# A nanobody against a Rhodobacterales Hpt domain

Target, an Hpt domain protein from Rhodobacterales: MIDWQQVTTLRDDVGPEDFDEIVARFLQEANETTRKLAAACDPHRLEEDLHSLKGNALNLGFSALSDLCQRGEISAAGGTLDPDDLGQILSCYDASRQSFLDWYGASGAAQTEF

Starting nanobody (VHH): QVQLVESGGGLVQAGGSLRLSCAASGRTSDIYIMGWFRQAPGKEREFVAAIDFPLEKTYYADSVKGRFTISRDNAKNTVYLQMNSLKPEDTAVYYCAANTKYSRRVRPPDEYDYWGQGTQVTVSS

Predicted structure:
Amino acid sequence: MIDWQQVTTLRDDVGPEDFDEIVARFLQEANETTRKLAAACDPHRLEEDLHSLKGNALNLGFSALSDLCQRGEISAAGGTLDPDDLGQILSCYDASRQSFLDWYGASGAAQTEF
Amino acid sequence: QVQLVESGGGLVQAGGSLRLSCAASGRTSDIYIMGWFRQAPGKEREFVAAIDFPLEKTYYADSVKGRFTISRDNAKNTVYLQMNSLKPEDTAVYYCAANTKYSRRVRPPDEYDYWGQGTQVTVSS
């Protein structure tokens, strides 16, 4: 679900304060994108929104989500993405986000609210 | 797909100033870091400056610190390089670069996956 080696490498590369800031930025963007996807108001934006979520997933190490977003982006471009596929993507994000925040709180970074 | 177009190069006397622009188009929301590199004849392409969009941090080569300033116009997806106190040694083709996978290693050229065509800067003595 999550590539923890990528997560810890990012944390080590940027340092603790910058890591808190970059995580907050990526999670904020992912939350906004999933809100737009869940609203499902404009099928013309599905491909772009899935591409954006894929980028956030890659940066956060959400490897399962990034794979689903890549397949969903291709399906949306071909007009073949159905509501079940989108639901799976949104559920994967919720699970990945919760798993990440559980780790994040346990790692001593609990002072940052998301 | 991201496209980068540099502008603002030219001929200037030593001690003068130039402002380079790099306009990004295409999937510009994919860009995390934009940078400037330069290549003088017979030399390898070298790092000049970079700006990290998520962290809003700037980085400079030692040779340009205090003289060059990198900045961003979020509304226009444009990055600028203000070059002051120019020296003949600054003569080079200046390239804009961008990455679309976040990496804090801003100095190596192979960390950037999109490049502009370059703009010539010539500083006469």
């Amino acid at each position: 679900m999550i590539d923890w080696q990528q997560v810890t490498t990012l944390r080590d590369d940027v340092g603790p304060e910058d890591f808190d800031e970059i995580v907050a930025r990526f999670l904020q963007e992912a939350n906004e994108t999933t809100r737009k996807l869940a609203a499902a108001c404009d099928p013309h934006r599905l491909e772009e929104d899935l591409h954006s979520l894929k980028g956030n997933a890659l940066n956060l190490g959400f490897s399962a989500l990034s794979d689903l977003c890549q397949r969903g982006e291709i399906s949306a471009a071909g007009g073949t993405l159905d509501p079940d596929d989108l639901g799976q993507i949104l559920s994967c994000y919720d699970a990945s986000r919760q798993s990440f925040l559980d780790w994040y709180g346990a790692s001593g970074a609990a002072q940052t609210e998301f | 797909q991201v496209q980068l177009v540099e502008s603002g190069g030219g001929l200037v006397q030593a001690g003068g100033s130039l402002r380079l622009s790099c306009a990004a188009s295409g999937r510009t929301s994919d860009i995390y870091i934009m940078g400037w590199f330069r290549q003088a004849p017979g030399k390898e392409r070298e790092f000049v400056a970079a700006i990290d969009f998520p962290l809003e941090k700037t980085y400079y080569a030692d040779s340009v610190k205090g003289r060059f300033t990198i900045s961003r116009d979020n509304a226009k997806n444009t990055v600028y390089l203000q070059m002051n106190s120019l020296k003949p040694e600054d003569t080079a083709v200046y390239y804009c670069a961008a990455n679309t996978k976040y990496s804090r290693r801003v100095r190596p050229p192979d960390e950037y996956d999109y490049w502009g065509q370059g703009t010539q800067v010539t500083v006469s003595s």

The site lies on the target's helices. It includes a hydrophobic patch (Leu10, Val14, Ile22, Phe26), acidic residues such as Asp13 and Asp18, and a polar stretch from His51 to Asn59. Numbering is sequential along each chain and follows no antibody scheme.

All structures and outcomes here are computed predictions, unverified by experiment. Each mutant carries replacements in the nanobody and is compared with the reference, the best design so far.

## 1. Asp30 to Ser

Would Asp30 to Ser make the binder better?

Prediction: Probably not; it looks worse. In CDR1, Asp30 rests against the target's His51 and hydrogen bonds to it. Serine is shorter and uncharged, so it may be a poorer partner, though the mutant has no reliable pose in which to check.

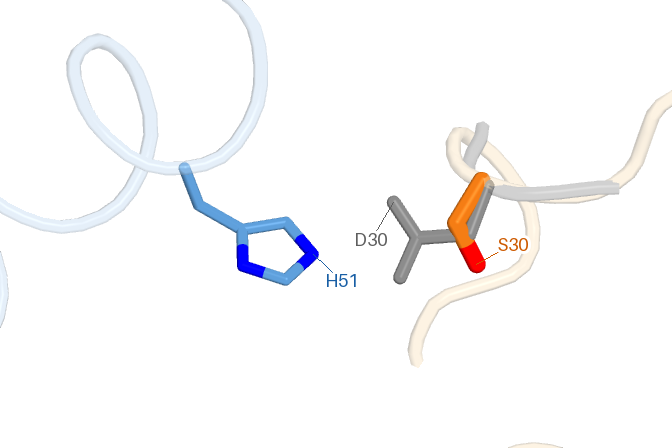
Asp30 to Ser, overlaid on the earlier pose near target His51, with the old side chain gray, the new one orange and target residues blue. These views use one predicted model apiece and draw its polar contacts as dashes; the discussion ignores those that don't recur across predictions.

## 2. Tyr102 to Leu

Is binding stronger or weaker with Tyr102 to Leu?

Prediction: Weaker. Tyr102 in CDR3 lies against the target's Leu10, Ile22 and Phe26. Leucine is hydrophobic too, but may cover this patch less well than a broad ring. The mutant's placement is uncertain, so its contacts are unknown.

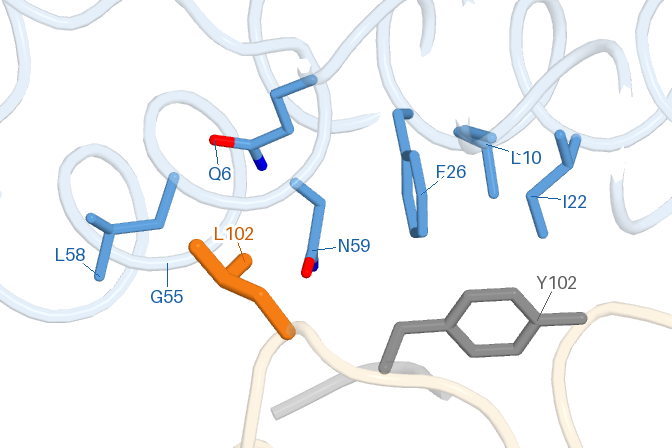
Tyr102 to Leu, overlaid on the earlier pose near target Leu10, Ile22 and Phe26.

## 3. Phe53 to Leu and Arg104 to Leu

Do Phe53 to Leu and Arg104 to Leu together leave binding unchanged?

Prediction: No, binding goes down. Phe53 in CDR2 has no lasting target contact, while Arg104 in CDR3 touches the target's Val14 and hydrogen bonds to the backbone of Asp13 and Val14. A leucine side chain cannot make those bonds, but Phe53 might also support its own loop. The mutant cannot be placed with confidence, and neither replacement can be singled out.

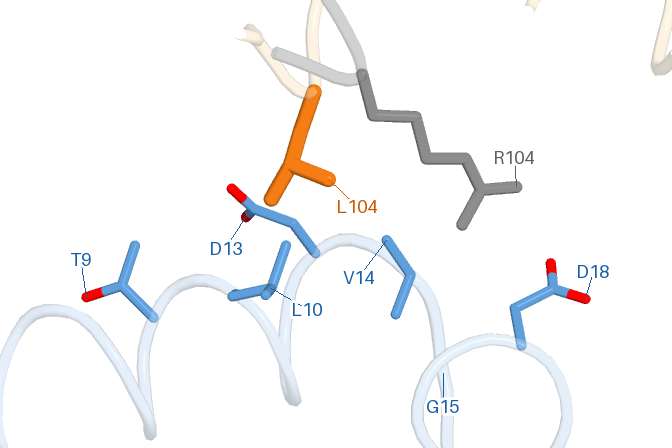
Arg104 to Leu, overlaid on the earlier pose near target Asp13, Val14 and Asp18.

## 4. Pro54 to Leu

A quick check on Pro54 to Leu: gain, loss, or wash?

Prediction: Gain. Pro54 in CDR2 touches the target's Ile22 and makes a backbone hydrogen bond with Arg25. Leucine keeps both contacts and also packs against target Arg25 and Phe26. Fuller cover of this nonpolar surface seems to outweigh the binder's Tyr32 losing contact with target Asn59. This mutant becomes the reference.

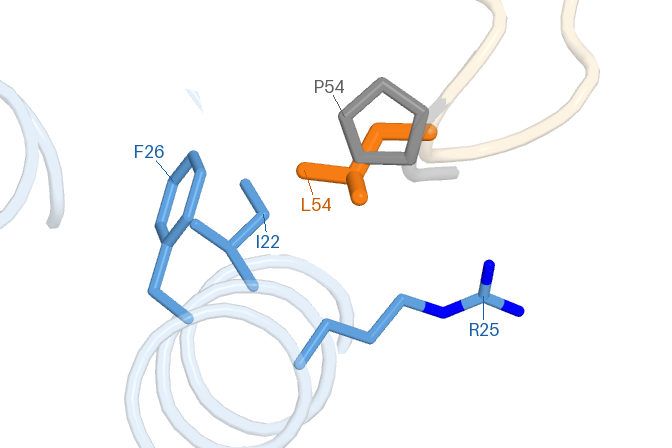
Pro54 to Leu beside target Ile22, Arg25 and Phe26.

## 5. Arg27 to Ser and Asp30 to Leu

Do Arg27 to Ser and Asp30 to Leu make this binder stickier to the target?

Prediction: No, less sticky. Both original CDR1 residues touch and hydrogen bond to the target's His51, and Arg27 also forms a salt bridge with target Glu73. Changing both may loosen the loop's hold on the histidine. No dependable pose emerges, and the two effects cannot be separated.

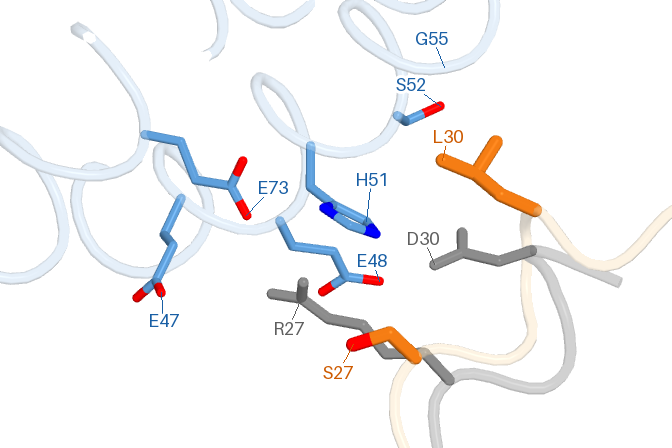
Arg27 to Ser and Asp30 to Leu near target His51 and Glu73.

## 6. Arg104 to Lys

What does Arg104 to Lys do to binding?

Prediction: Nothing notable; binding holds steady. In the current reference, Arg104 simply leans on the target's Val14. Lysine does the same and adds a salt bridge to target Asp18, with no clear benefit. Either long, positive side chain seems to suit this spot, and arginine stays.

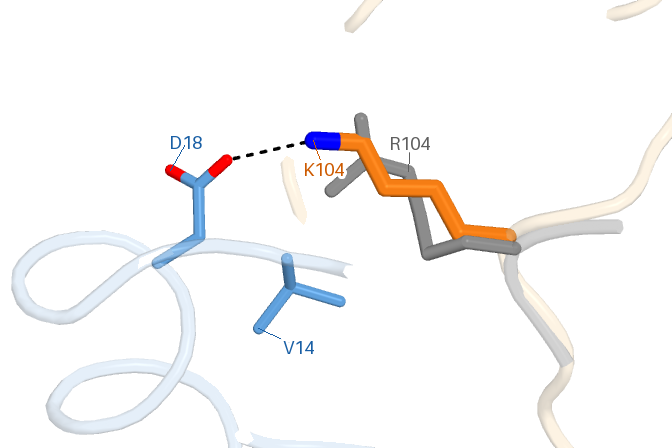
Arg104 to Lys beside target Val14 and Asp18.

## 7. Tyr32 to Phe

Would Tyr32 to Phe improve the binder?

Prediction: Probably not; it looks unchanged. Tyr32 in CDR1 packs against the target's Phe26, and so does phenylalanine. The hydroxyl has no steady target partner in this reference, which may be why removing it costs little. Tyrosine is kept.

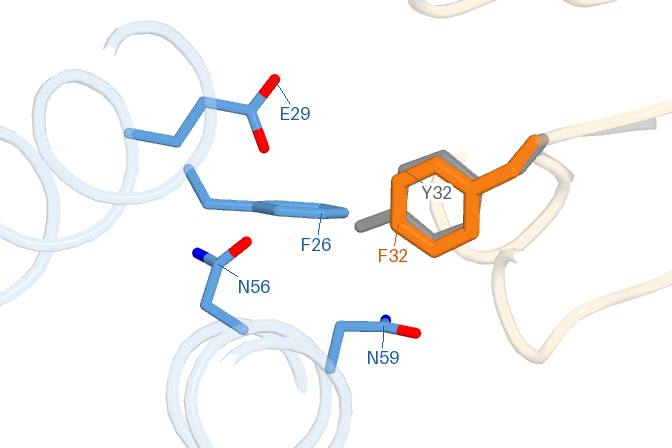
Tyr32 to Phe near target Phe26, Asn56 and Asn59.

## 8. Leu54 to Phe

Which word fits the binding of the Leu54 to Phe mutant: stronger or weaker?

Prediction: Weaker. Leu54 nestles against the target's Ile22, Arg25 and Phe26. Since leucine outperforms proline here, the space may take a medium hydrophobic side chain but not a rigid, bulky ring. That remains an inference, as the mutant's pose is unreliable.

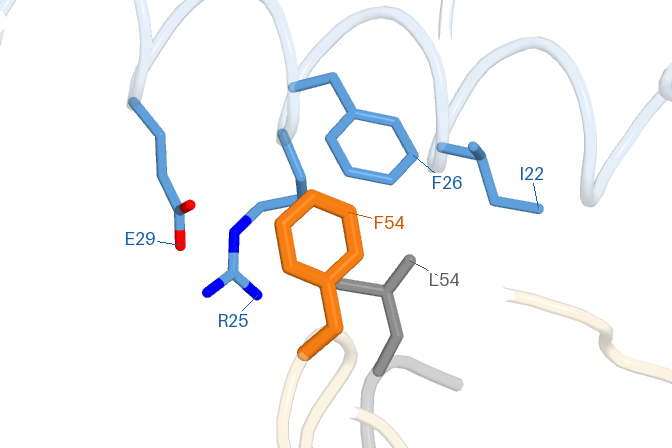
Leu54 to Phe near target Ile22, Arg25 and Phe26.

## 9. Arg27 to Leu

Does Arg27 to Leu leave binding unchanged?

Prediction: No, binding goes up. Leucine gives up arginine's salt bridge with the target's Glu73, but still packs against His51 and hydrogen bonds to it through the backbone. The binder's Ser29 now touches target Ser52 and bonds to the backbone of Glu48 and Ser52, while the binder's Leu55 leaves target Asp18. A closer fit of CDR1 plausibly repays the lost charge pair. This mutant is the new reference.

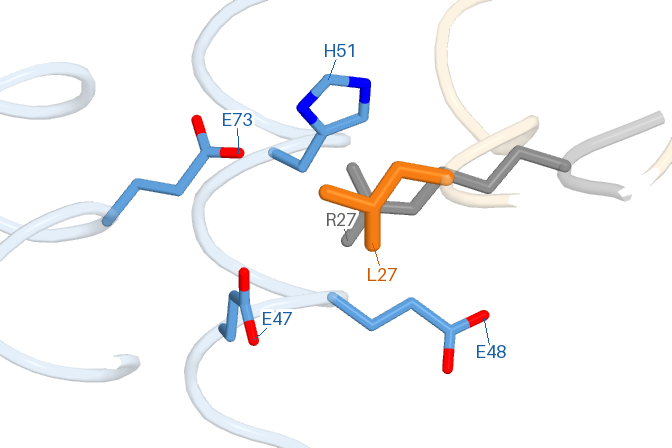
Arg27 to Leu near target Glu48, His51 and Glu73.

## 10. Tyr32 to Ser

Is Tyr32 to Ser a gain, a loss, or a wash?

Prediction: A large loss. In this reference, Tyr32 packs against the target's Phe26 and Gly55 and hydrogen bonds to Asn56. Serine holds none of these contacts, and new ones from the binder's Leu55 and Arg104 do not compensate. Given that phenylalanine is tolerated in mutant 7, the ring is probably what matters most.

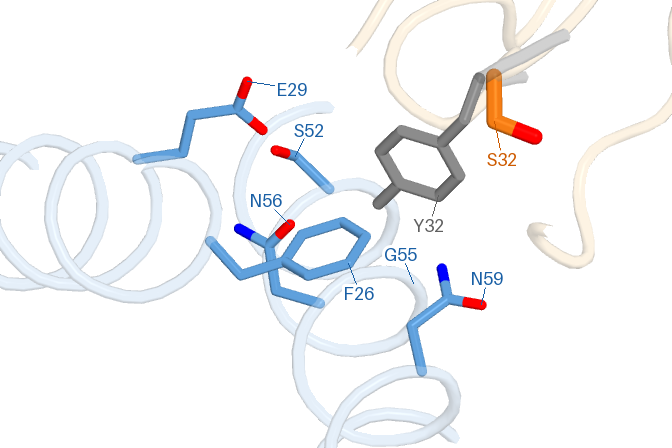
Tyr32 to Ser near target Phe26, Gly55 and Asn56.

## 11. Glu111 to Lys

Does Glu111 to Lys make this binder stickier?

Prediction: Yes, stickier. Glu111 in CDR3 has no regular target contact, and lysine only grazes the target's Asp13. However, the binder's Arg105 gains a salt bridge with Asp13, and Arg104 engages target Val14 and Asp18. Reversing the charge likely helps the loop approach this acidic edge, although the binder's Tyr32 and Leu54 lose some packing. Lys111 is carried forward.

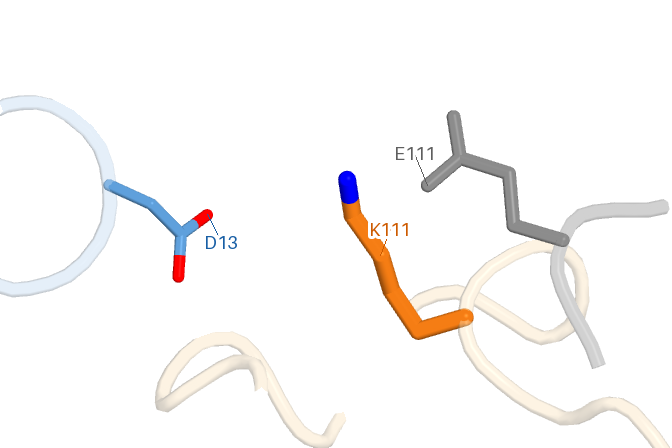
Glu111 to Lys near target Asp13.

## 12. Thr100 to Val

How does Thr100 to Val affect binding?

Prediction: Hardly at all. Thr100 in CDR3 makes a backbone hydrogen bond with the target's Asn59, and the similarly shaped valine preserves it. The threonine hydroxyl appears to contribute little. The reference stays as it is.

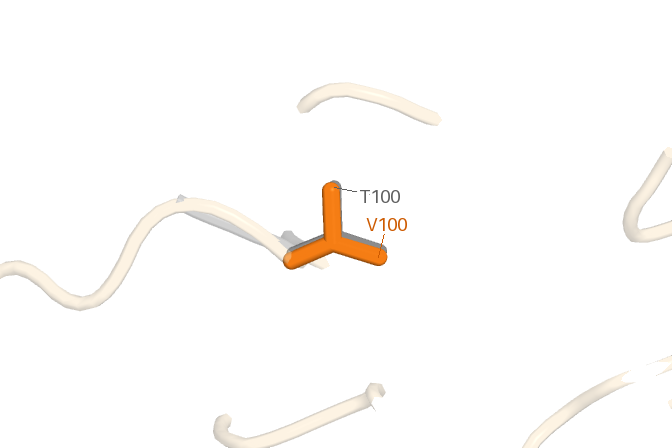
Thr100 to Val, with no target residue close enough to draw.

## 13. Lys101 to Arg

Would Lys101 to Arg make the binder better?

Prediction: Probably not; it looks worse. Lys101 in CDR3 just brushes the target's Asn59. Arginine makes equally faint contact with target Gln6, Leu58 and Asn59, and the binder's Leu54 regains its packing on target Ile22. These contacts do not explain the decline.

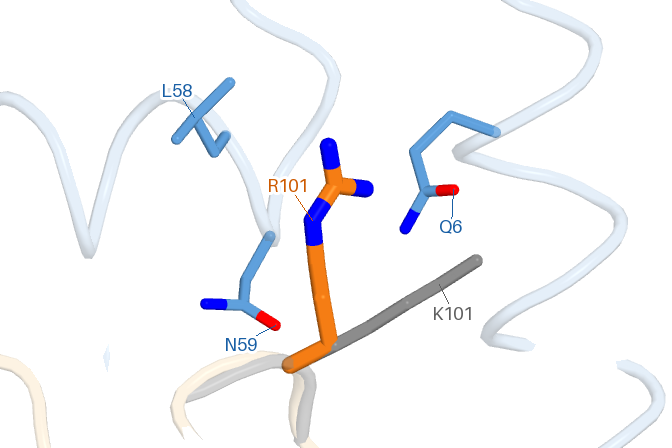
Lys101 to Arg near target Gln6, Leu58 and Asn59.

## 14. Asp30 to Glu

Stronger or weaker: how does the Asp30 to Glu mutant bind?

Prediction: Much weaker. Glutamate still touches the target's His51 but loses aspartate's hydrogen bond to it, bonding to the backbone of target Ser52 instead. The binder's Leu27 and Ser29 lose contacts with target Glu47, Glu48 and His51, and gains in CDR2 do not make up for it. The charge is the same, so the extra length probably unsettles CDR1.

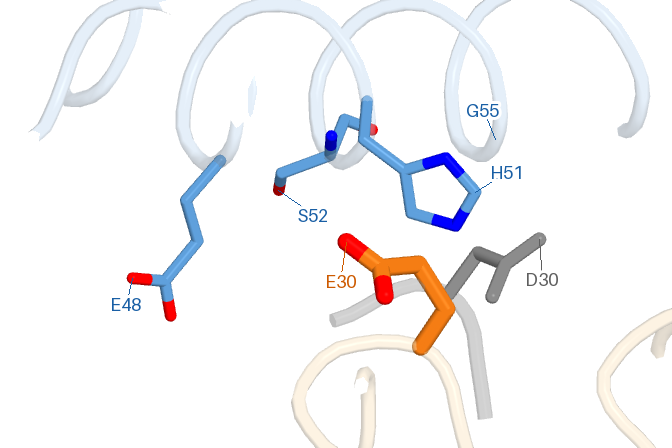
Asp30 to Glu near target Glu48, His51 and Ser52.

## 15. Leu55 to Met and Thr100 to Gln

Is binding unchanged by Leu55 to Met together with Thr100 to Gln?

Prediction: No, it drops sharply. In CDR2, methionine keeps leucine's packing on the target's Glu21 and Ile22 and adds Arg25. Gln100 retains the backbone bond with target Asn59. CDR1 forms some new contacts, but its Leu27 stops packing on target Glu47 and His51, and its Ser29 loses a bond to the Glu48 backbone. That rearrangement may be the cost, though it cannot be assigned to either replacement.

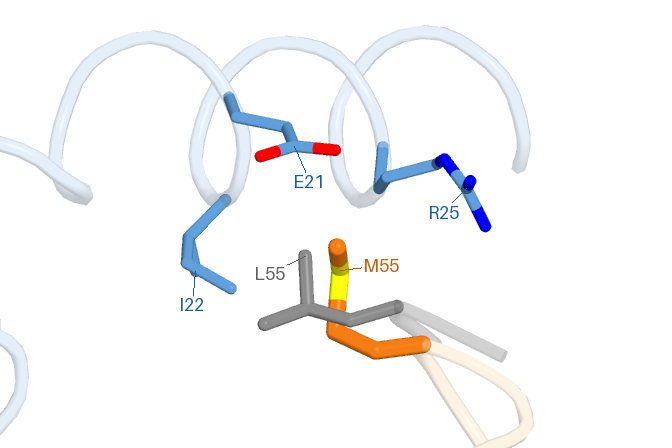
Leu55 to Met beside target Glu21, Ile22 and Arg25.

## 16. Pro108 to Leu and Asp113 to Asn

Gain, loss, or wash for Pro108 to Leu with Asp113 to Asn?

Prediction: Gain. Neither CDR3 position keeps contact with the target before or after, so direct contacts offer no explanation. Removing a proline could alter the loop's shape, and removing a negative charge could suit the acidic target, but neither is tested alone. Both replacements join the reference.

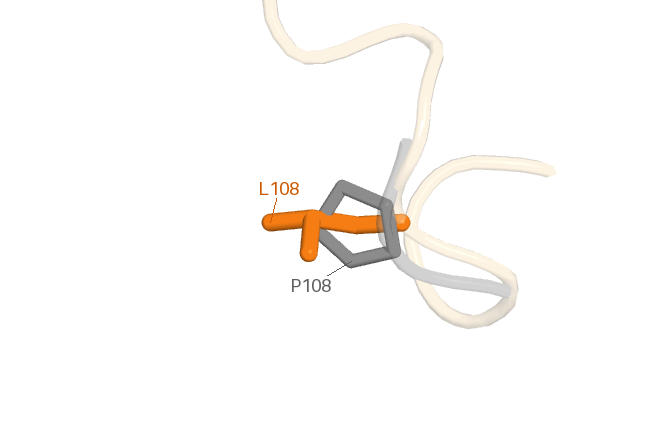
Pro108 to Leu, with no target residue near enough to show.

## The resulting design

Mutant 16 is the best overall: QVQLVESGGGLVQAGGSLRLSCAASGLTSDIYIMGWFRQAPGKEREFVAAIDFLLEKTYYADSVKGRFTISRDNAKNTVYLQMNSLKPEDTAVYYCAANTKYSRRVRLPDKYNYWGQGTQVTVSS

It combines Arg27 to Leu, Pro54 to Leu, Pro108 to Leu, Glu111 to Lys and Asp113 to Asn. It is predicted to be far better than the starting nanobody, and its interface is modelled with confidence.

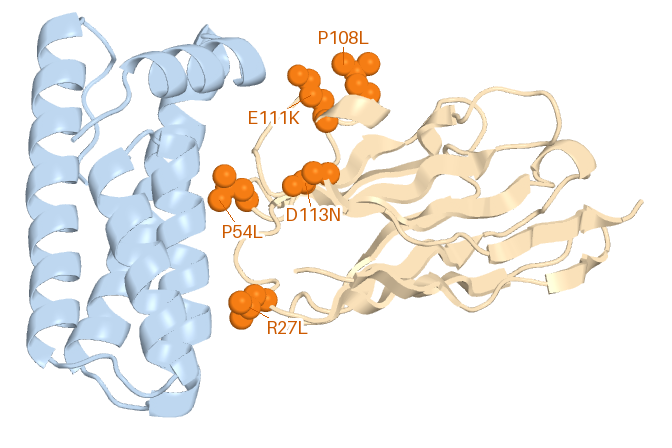
The final complex, with the target pale blue, the binder pale orange and the side chains that differ from the start as orange spheres.

## What this target wants from a binder

Around the target's Ile22 and Phe26, the predictions favor well-fitted hydrophobic side chains: an aromatic ring at binder position 32, tyrosine at 102 and leucine at 54, with Leu55 alongside. Shrinking the rings to Ser32 or Leu102, or enlarging position 54 to phenylalanine, is predicted to weaken binding.

At the target's His51, they favor leucine at binder position 27 and aspartate at 30, with Ser29 hydrogen bonding to target Glu48 and Ser52. Position 30 appears exacting, since both serine and glutamate fare worse.

Near the target's Asp13 and Asp18, they favor positive charge on CDR3. The binder's Arg104, Arg105 and Lys111 all form salt bridges there in the final model, and lysine appears equally acceptable at 104. Binder position 100 meets target Asn59 through a backbone bond and tolerates threonine or valine, while lysine is preferred to arginine at 101.

The predictions argue against chasing extra contacts at the expense of CDR1's fit beside target His51, because each large loss comes with that loop giving up contacts, even as others form elsewhere.